An antibody Fv against the regulatory protein ArsR

The target was ArsR, a bacterial regulatory protein from the Terrabacteria group. Its sequence, which may represent a single domain, was: MQLTLSTISEPNRFNIIELLKQGPRSVSDLVELLNIGQPQVSRHLRILNEAGLVKVRKNAQQRIYSLEARPFQELDEWLDSFSRLWEERLDNFEDYMSDLNGKES

The site spanned helices, strands and loops, and mixed exposed backbone and charged side chains with nonpolar surface. The binder was an antibody Fv with the starting sequence: VH: EVQLVQSGAEVKKPGSSVKVSCKASGYTFNSYSISWVRQAPGQGLEWMGVIIPSDGYENYAQKFQGRVTITADESTSTAYMELSSLRSEDTAVYYCARGGGLSVYYLGYWGQGTLVTVSS VL: NFMLTQPHSVSESPGKTVTISCTRSSGSIGHHTVQWYQQRPGSAPTTVIYENNKRLSGVPDRFSGSIDSSSNSASLTISGLKTEDEADYYCQSSDFFEVLIVFGGGTKLTVL

Binder residues carry the prefix H: or L: for the heavy or light chain, and residues without a prefix belong to ArsR. Numbering runs sequentially along each chain and follows no antibody scheme. All structures and binding changes were computed predictions, not measurements.

In the starting model, CDR-H2 lay against Pro24 and the strand residues Arg57, Asn59 and Ile64, while CDR-H3 followed the stretch from Gln22 to Arg25. CDR-L3 reached Lys21, Pro24, Lys55 and the surface from Leu67 to Phe72, and CDR-L1 met Asp76. Each mutant was built on, and compared with, the best design up to that point, called the template.

The first mutant combined H:p.Ser54Lys and H:p.Asp55Glu in CDR-H2 and was predicted to bind better. H:Ser54 had only grazed Asp29 and Gln62, whereas the lysine formed salt bridges with Asp29 and Glu32 on a target helix. H:Glu55 gave up the aspartate's backbone hydrogen bond to Asn59, stayed against Ile64 and hydrogen-bonded to Ser26, including its backbone. Its negative charge remained close to that of Asp29. A long, positive side chain plausibly suited this acidic patch, but neither substitution was tested alone. Both entered the template.

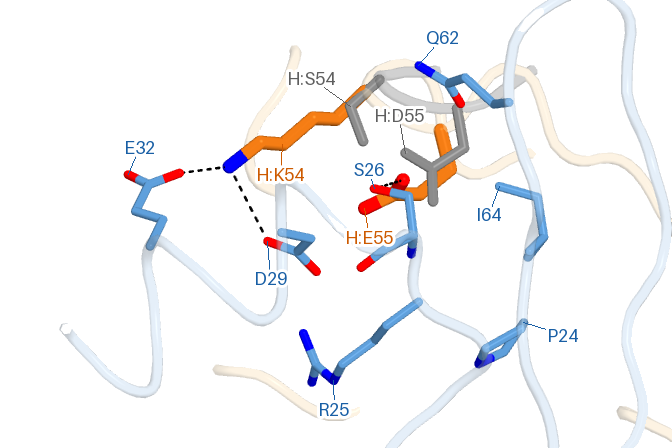
H:p.Ser54Lys and H:p.Asp55Glu near Ser26, Asp29, Glu32 and Ile64, with old side chains in gray, new ones in orange and target residues in blue. The close-ups each come from a single predicted structure, whose polar contacts are dashed; the text counts only contacts that most of the models share.

In CDR-L1, L:p.His31Met was expected to help. The histidine had rested against Asp76 and hydrogen-bonded to it. Methionine lost that bond but lay along more of the helix, touching Phe72, Gln73 and Asp76, while L:Phe96 lost contact with Leu67. Broader coverage by a flexible, nonpolar chain appeared to be worth more than the polar interaction, and the methionine was carried forward.

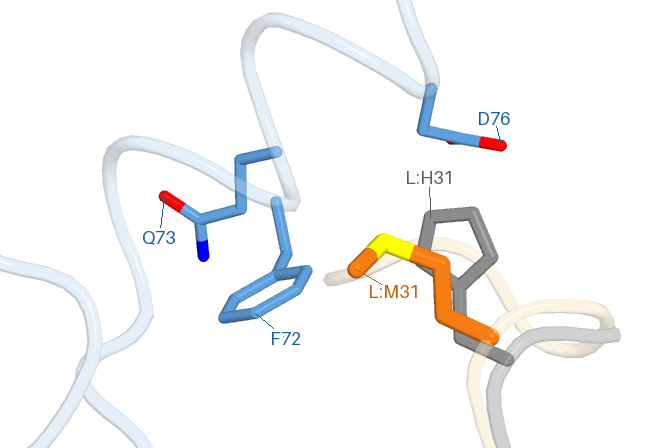
L:p.His31Met beside Phe72, Gln73 and Asp76.

The CDR-H3 substitution H:p.Tyr105Arg was predicted to weaken binding greatly. Tyrosine had covered Gln22 and Gly23, and arginine exchanged this for a hydrogen bond to the backbone of Lys21. Several surrounding contacts formed, but others disappeared, including those of H:Val104 with Gly23 and H:Tyr57 with Ile64. Glycine leaves the main chain exposed, and a flat ring probably fitted that surface better than a flexible, charged side chain. The template kept its tyrosine.

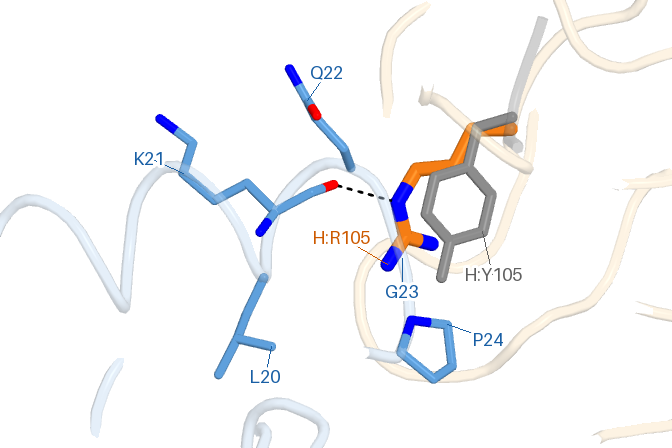
H:p.Tyr105Arg with the target segment from Leu20 to Pro24.

The mutant carrying L:p.Phe97Leu in CDR-L3 was expected to be a much weaker binder. Phenylalanine had nestled among Leu67, Glu68, Ala69 and Phe72, with a backbone hydrogen bond to Lys55. Leucine still reached the nonpolar residues but lost both Glu68 and the hydrogen bond, and nearby L:Met31 parted from Gln73. Hydrophobicity alone thus seemed insufficient, and the size and shape of the ring may have helped to seat the loop. The substitution was dropped.

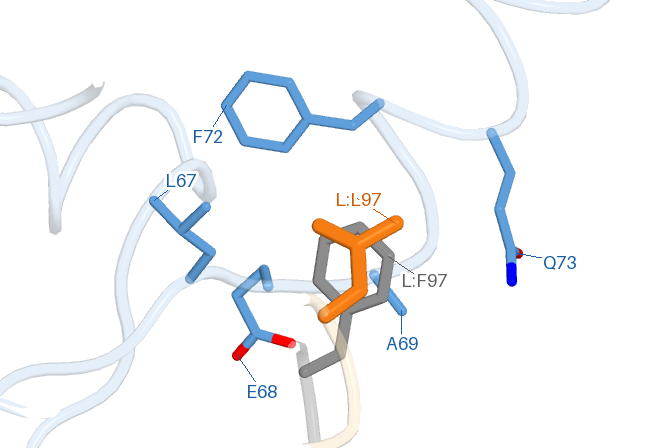
L:p.Phe97Leu among Leu67, Glu68, Ala69, Phe72 and Gln73.

With H:p.Tyr105Trp and L:p.Phe96Pro together, the Fv was predicted to bind far worse. Tryptophan preserved the tyrosine's contacts with Gln22 and Gly23 and added a hydrogen bond to the Lys21 backbone. Proline scarcely reached Lys21, against which L:Phe96 had leaned, and L:Met31 lost Phe72 and Gln73. Proline's restricted backbone may have disturbed the light-chain loops, although a cost from the larger tryptophan could not be excluded. Neither substitution was retained.

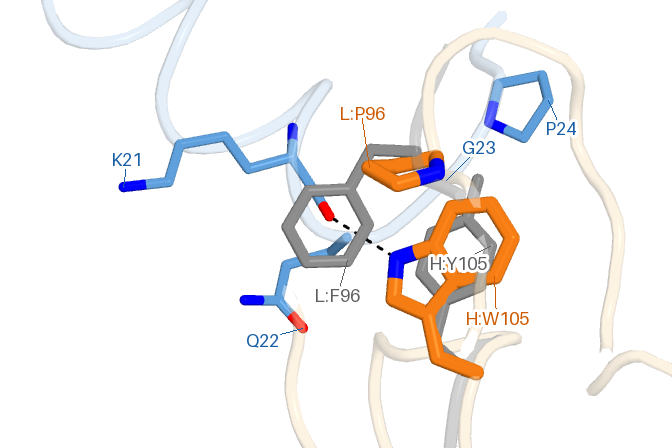
H:p.Tyr105Trp and L:p.Phe96Pro around Lys21, Gln22, Gly23 and Pro24.

The single substitution L:p.Phe96Ile was predicted to strengthen binding. Isoleucine sat against Lys21 just as phenylalanine had, and the only other change was that H:Leu102 lost touch with Gln22, so the contacts did not explain the gain. A compact, β-branched residue may simply have fitted this place in the loop better. This mutant became the template.

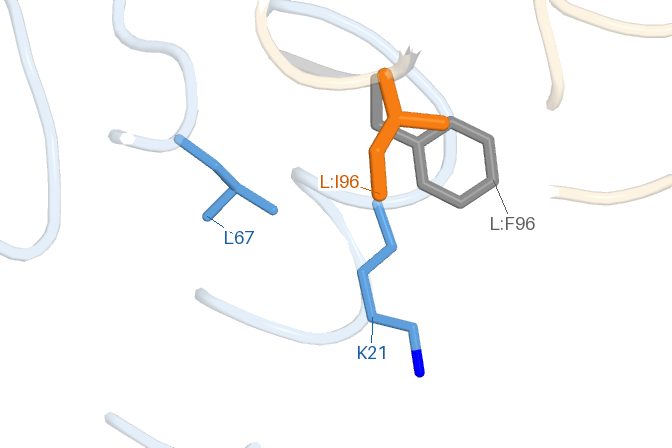
L:p.Phe96Ile next to Lys21 and Leu67.

In CDR-H2, H:p.Glu55Tyr was expected to make little difference. The template's glutamate touched Arg25, Ser26 and Asp29 and hydrogen-bonded to Ser26. Tyrosine lost the bonding to Ser26 but removed the like charge near Asp29 and extended to Gln62 and Ile64. It also bonded to the Pro24 main chain and made a backbone hydrogen bond to Asn59. Gains and losses apparently cancelled, and glutamate stayed.

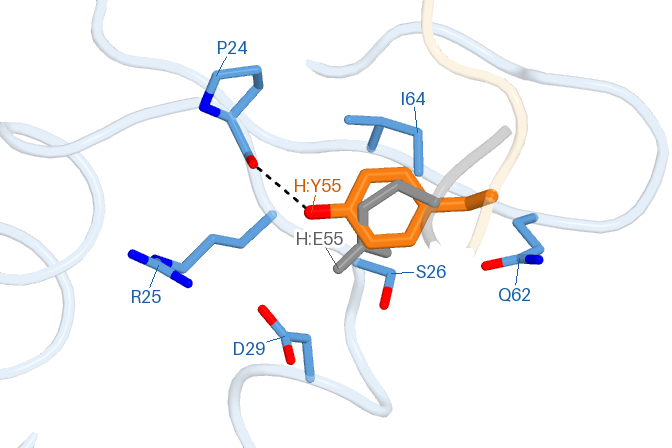
H:p.Glu55Tyr with Pro24, Arg25, Ser26, Asp29, Gln62 and Ile64.

Pairing H:p.Gly56Tyr with H:p.Ser103Asn left predicted binding about the same. H:Tyr56 kept the glycine's backbone hydrogen bond to Asn59, and its ring found no new partner. In CDR-H3, H:Asn103 settled against Gln22, which the serine had only brushed, and H:Leu102 gained contact with Leu33. The added bulk seemed to be accommodated without net benefit, and the pair was not adopted.

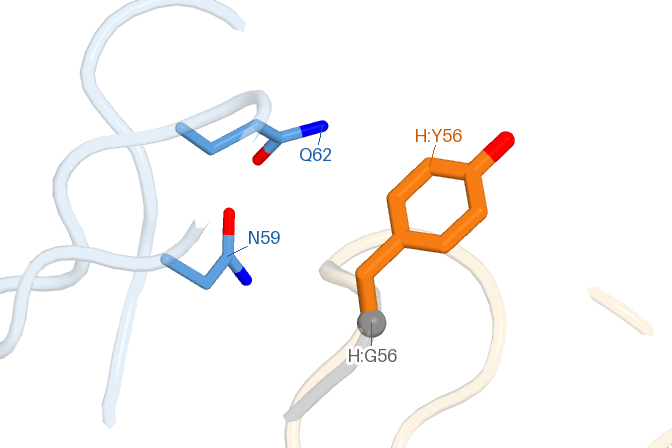
H:p.Gly56Tyr near the target's Asn59 and Gln62.

L:p.Ile96Leu was expected to hurt. The side chain's contact shifted from Lys21 to Leu67. Because the two residues are isomers of similar hydrophobicity, the result pointed to shape, with branching close to the backbone perhaps giving a better fit beside Lys21. Isoleucine remained in the template.

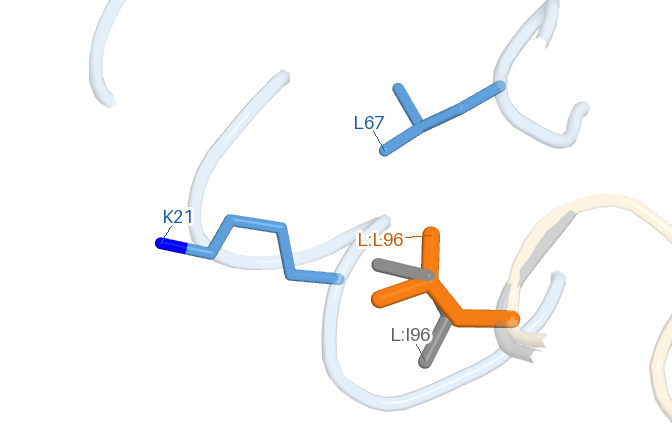
L:p.Ile96Leu with Lys21 and Leu67.

For L:p.Phe97Gln, the prediction was much weaker binding. Glutamine retained only Ala69 of the ring's partners and lost the backbone hydrogen bond to Lys55. The effects extended to the heavy chain, where H:Ile52 left Pro24 and H:Leu102 lost its backbone bond to Arg25. New contacts, including a salt bridge from L:Glu98 to Arg57, did not compensate. Together with the leucine mutant, this suggested that L:Phe97 anchored the Fv on a largely nonpolar patch, and it was kept.

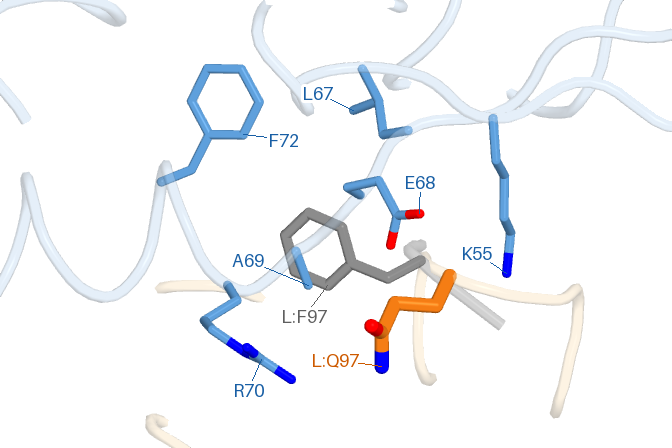
L:p.Phe97Gln with Lys55, Leu67, Glu68, Ala69 and Phe72.

The CDR-H2 mutant H:p.Asn59Trp was predicted to bind about as well as the template. The asparagine's hydrogen bond to Arg57 gave way to an indole lying across Pro24, Arg57 and Ile64. Meanwhile H:Glu55 lost its contacts with Arg25 and Asp29 and its bond to the Ser26 backbone. The newly covered surface probably just repaid these losses, and the template was unchanged.

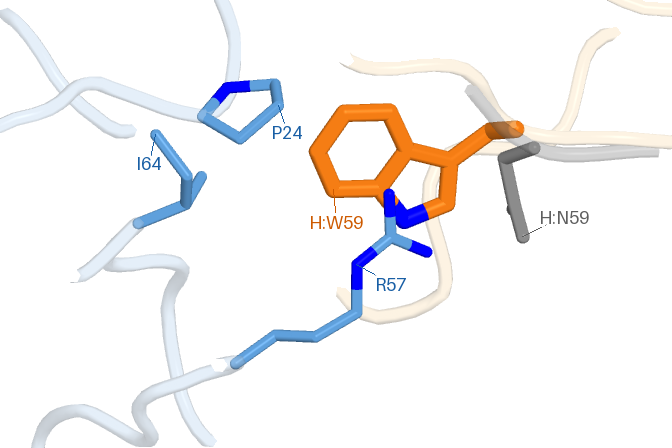
H:p.Asn59Trp beside Pro24, Arg57 and Ile64.

H:p.Tyr57Phe was expected neither to help nor to hurt. Either ring rested on Pro24, Arg57 and Ile64, implying that the hydroxyl contributed little at this position. Tyrosine was left in place.

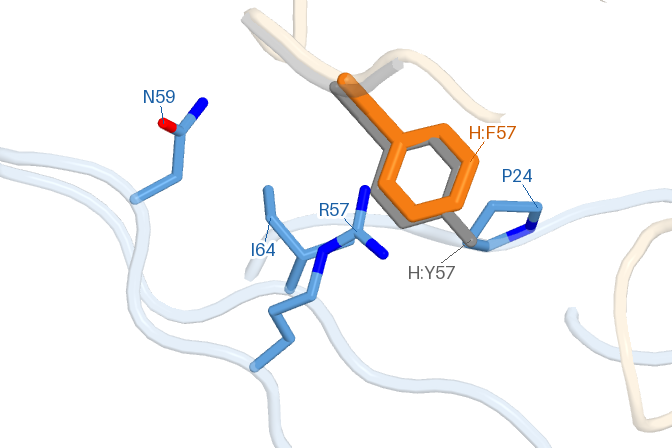
H:p.Tyr57Phe among the target's Pro24, Arg57, Asn59 and Ile64.

With H:p.Asn59Leu, the Fv was expected to be a weaker binder. Leucine could not reproduce the hydrogen bond to Arg57 and made only glancing contact with that residue and Pro24. The backbone bond from H:Glu58 to Arg57 also disappeared, as did the bond from H:Glu55 to the Ser26 backbone. Unlike tryptophan, leucine seemed to offer too little surface in exchange, and it was set aside.

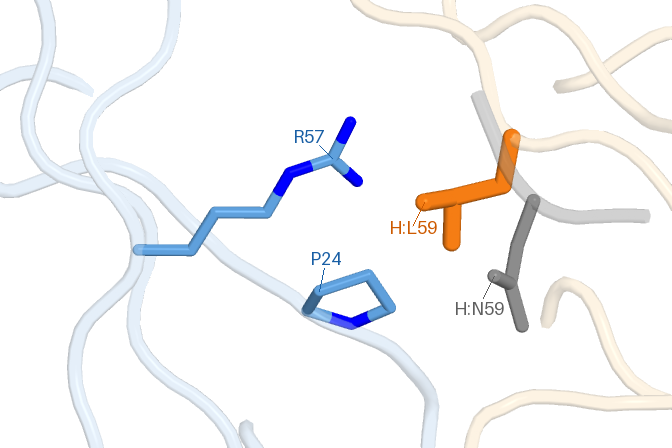
H:p.Asn59Leu next to Pro24 and Arg57.

In CDR-L1, L:p.Met31Tyr was predicted to weaken binding. Tyrosine stayed against Gln73 and Asp76 and hydrogen-bonded to Asp76 and the Phe72 backbone, but it lacked methionine's close fit against Phe72. H:Glu55 also lost contact with Arg25. As with the original histidine, a hydrogen-bonding ring appeared less suited to this helix than a pliable nonpolar chain. Methionine was retained.

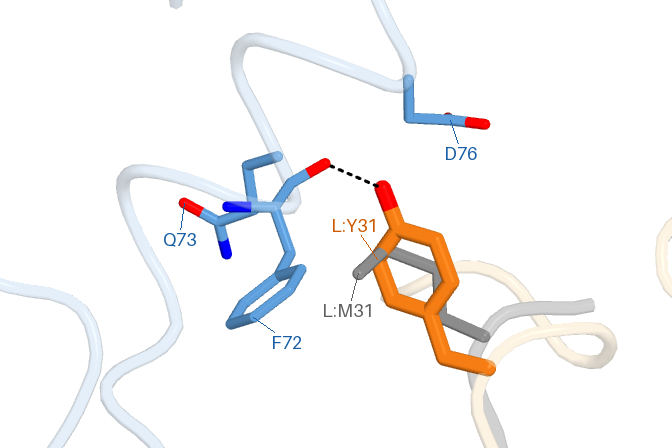
L:p.Met31Tyr alongside Phe72, Gln73 and Asp76.

L:p.Ile96Asn was expected to hurt severely. Asparagine replaced the isoleucine's snug contact with Lys21 by a hydrogen bond to that residue's backbone, with no changes elsewhere. The bond probably could not repay the lost nonpolar contact and the cost of stripping water from an amide. The template kept isoleucine.

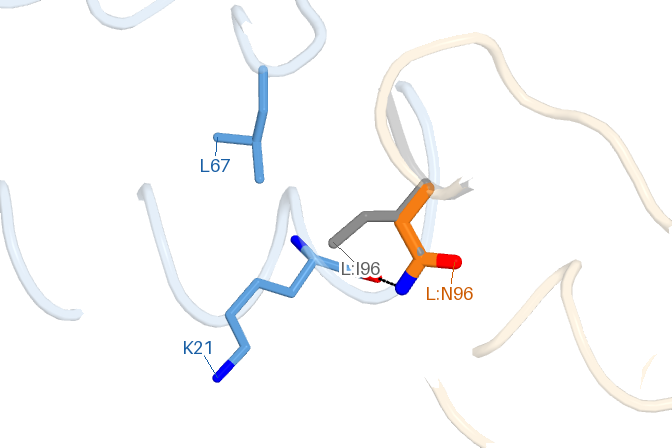
L:p.Ile96Asn near Lys21 and Leu67.

In CDR-H3, H:p.Tyr105Phe left predicted binding essentially unchanged. Phenylalanine covered Gln22 and Gly23 as tyrosine had. Set beside the arginine mutant, this suggested that the ring mattered and the hydroxyl was dispensable. The substitution was not carried forward.

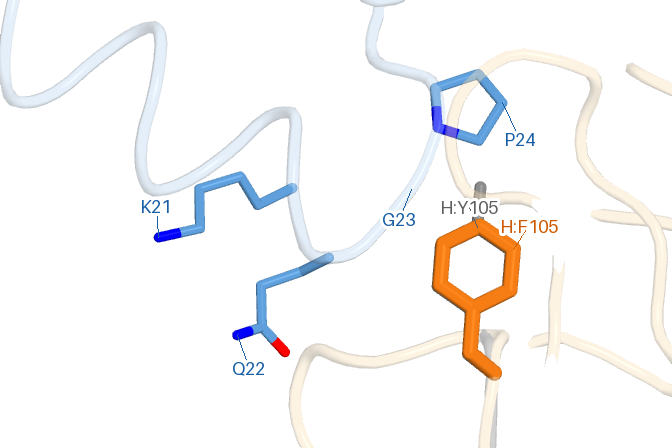
H:p.Tyr105Phe with Lys21, Gln22, Gly23 and Pro24.

The best design overall carried H:p.Ser54Lys, H:p.Asp55Glu, L:p.His31Met and L:p.Phe96Ile. It was predicted to bind far better than the starting Fv, and its interface was modelled with confidence. Its sequence was: VH: EVQLVQSGAEVKKPGSSVKVSCKASGYTFNSYSISWVRQAPGQGLEWMGVIIPKEGYENYAQKFQGRVTITADESTSTAYMELSSLRSEDTAVYYCARGGGLSVYYLGYWGQGTLVTVSS VL: NFMLTQPHSVSESPGKTVTISCTRSSGSIGMHTVQWYQQRPGSAPTTVIYENNKRLSGVPDRFSGSIDSSSNSASLTISGLKTEDEADYYCQSSDIFEVLIVFGGGTKLTVL

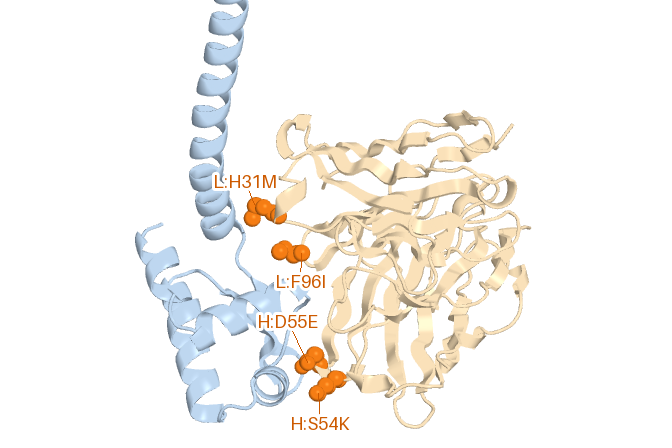
The whole final complex, with ArsR in pale blue, the Fv in pale orange and the side chains that differ from the start as orange spheres.

Taken together, the predictions favored a binder with closely fitted nonpolar and aromatic side chains: L:Phe97 on the patch from Leu67 to Phe72, L:Ile96 against Lys21, L:Met31 along the helix from Phe72 to Asp76, and tyrosine or phenylalanine at H:105 over Gln22 and Gly23. In CDR-H2 they favored H:Lys54, facing Asp29 and Glu32, as a pair with H:Glu55, although tyrosine served about equally at H:55. Either tyrosine or phenylalanine suited H:57, and H:59 accepted a hydrogen-bonding asparagine or a broad tryptophan beside Arg57. Backbone hydrogen bonds to Gln22, Arg25, Lys55, Arg57 and Asn59 completed the modelled interface.

The predictions ran most strongly against leucine or glutamine at L:97, asparagine at L:96, arginine at H:105, and the combination of L:Pro96 with H:Trp105. They also disfavored leucine at L:96 or H:59 and tyrosine at L:31. On this surface, they favored keeping a well-fitted nonpolar contact over trading it for a new hydrogen bond.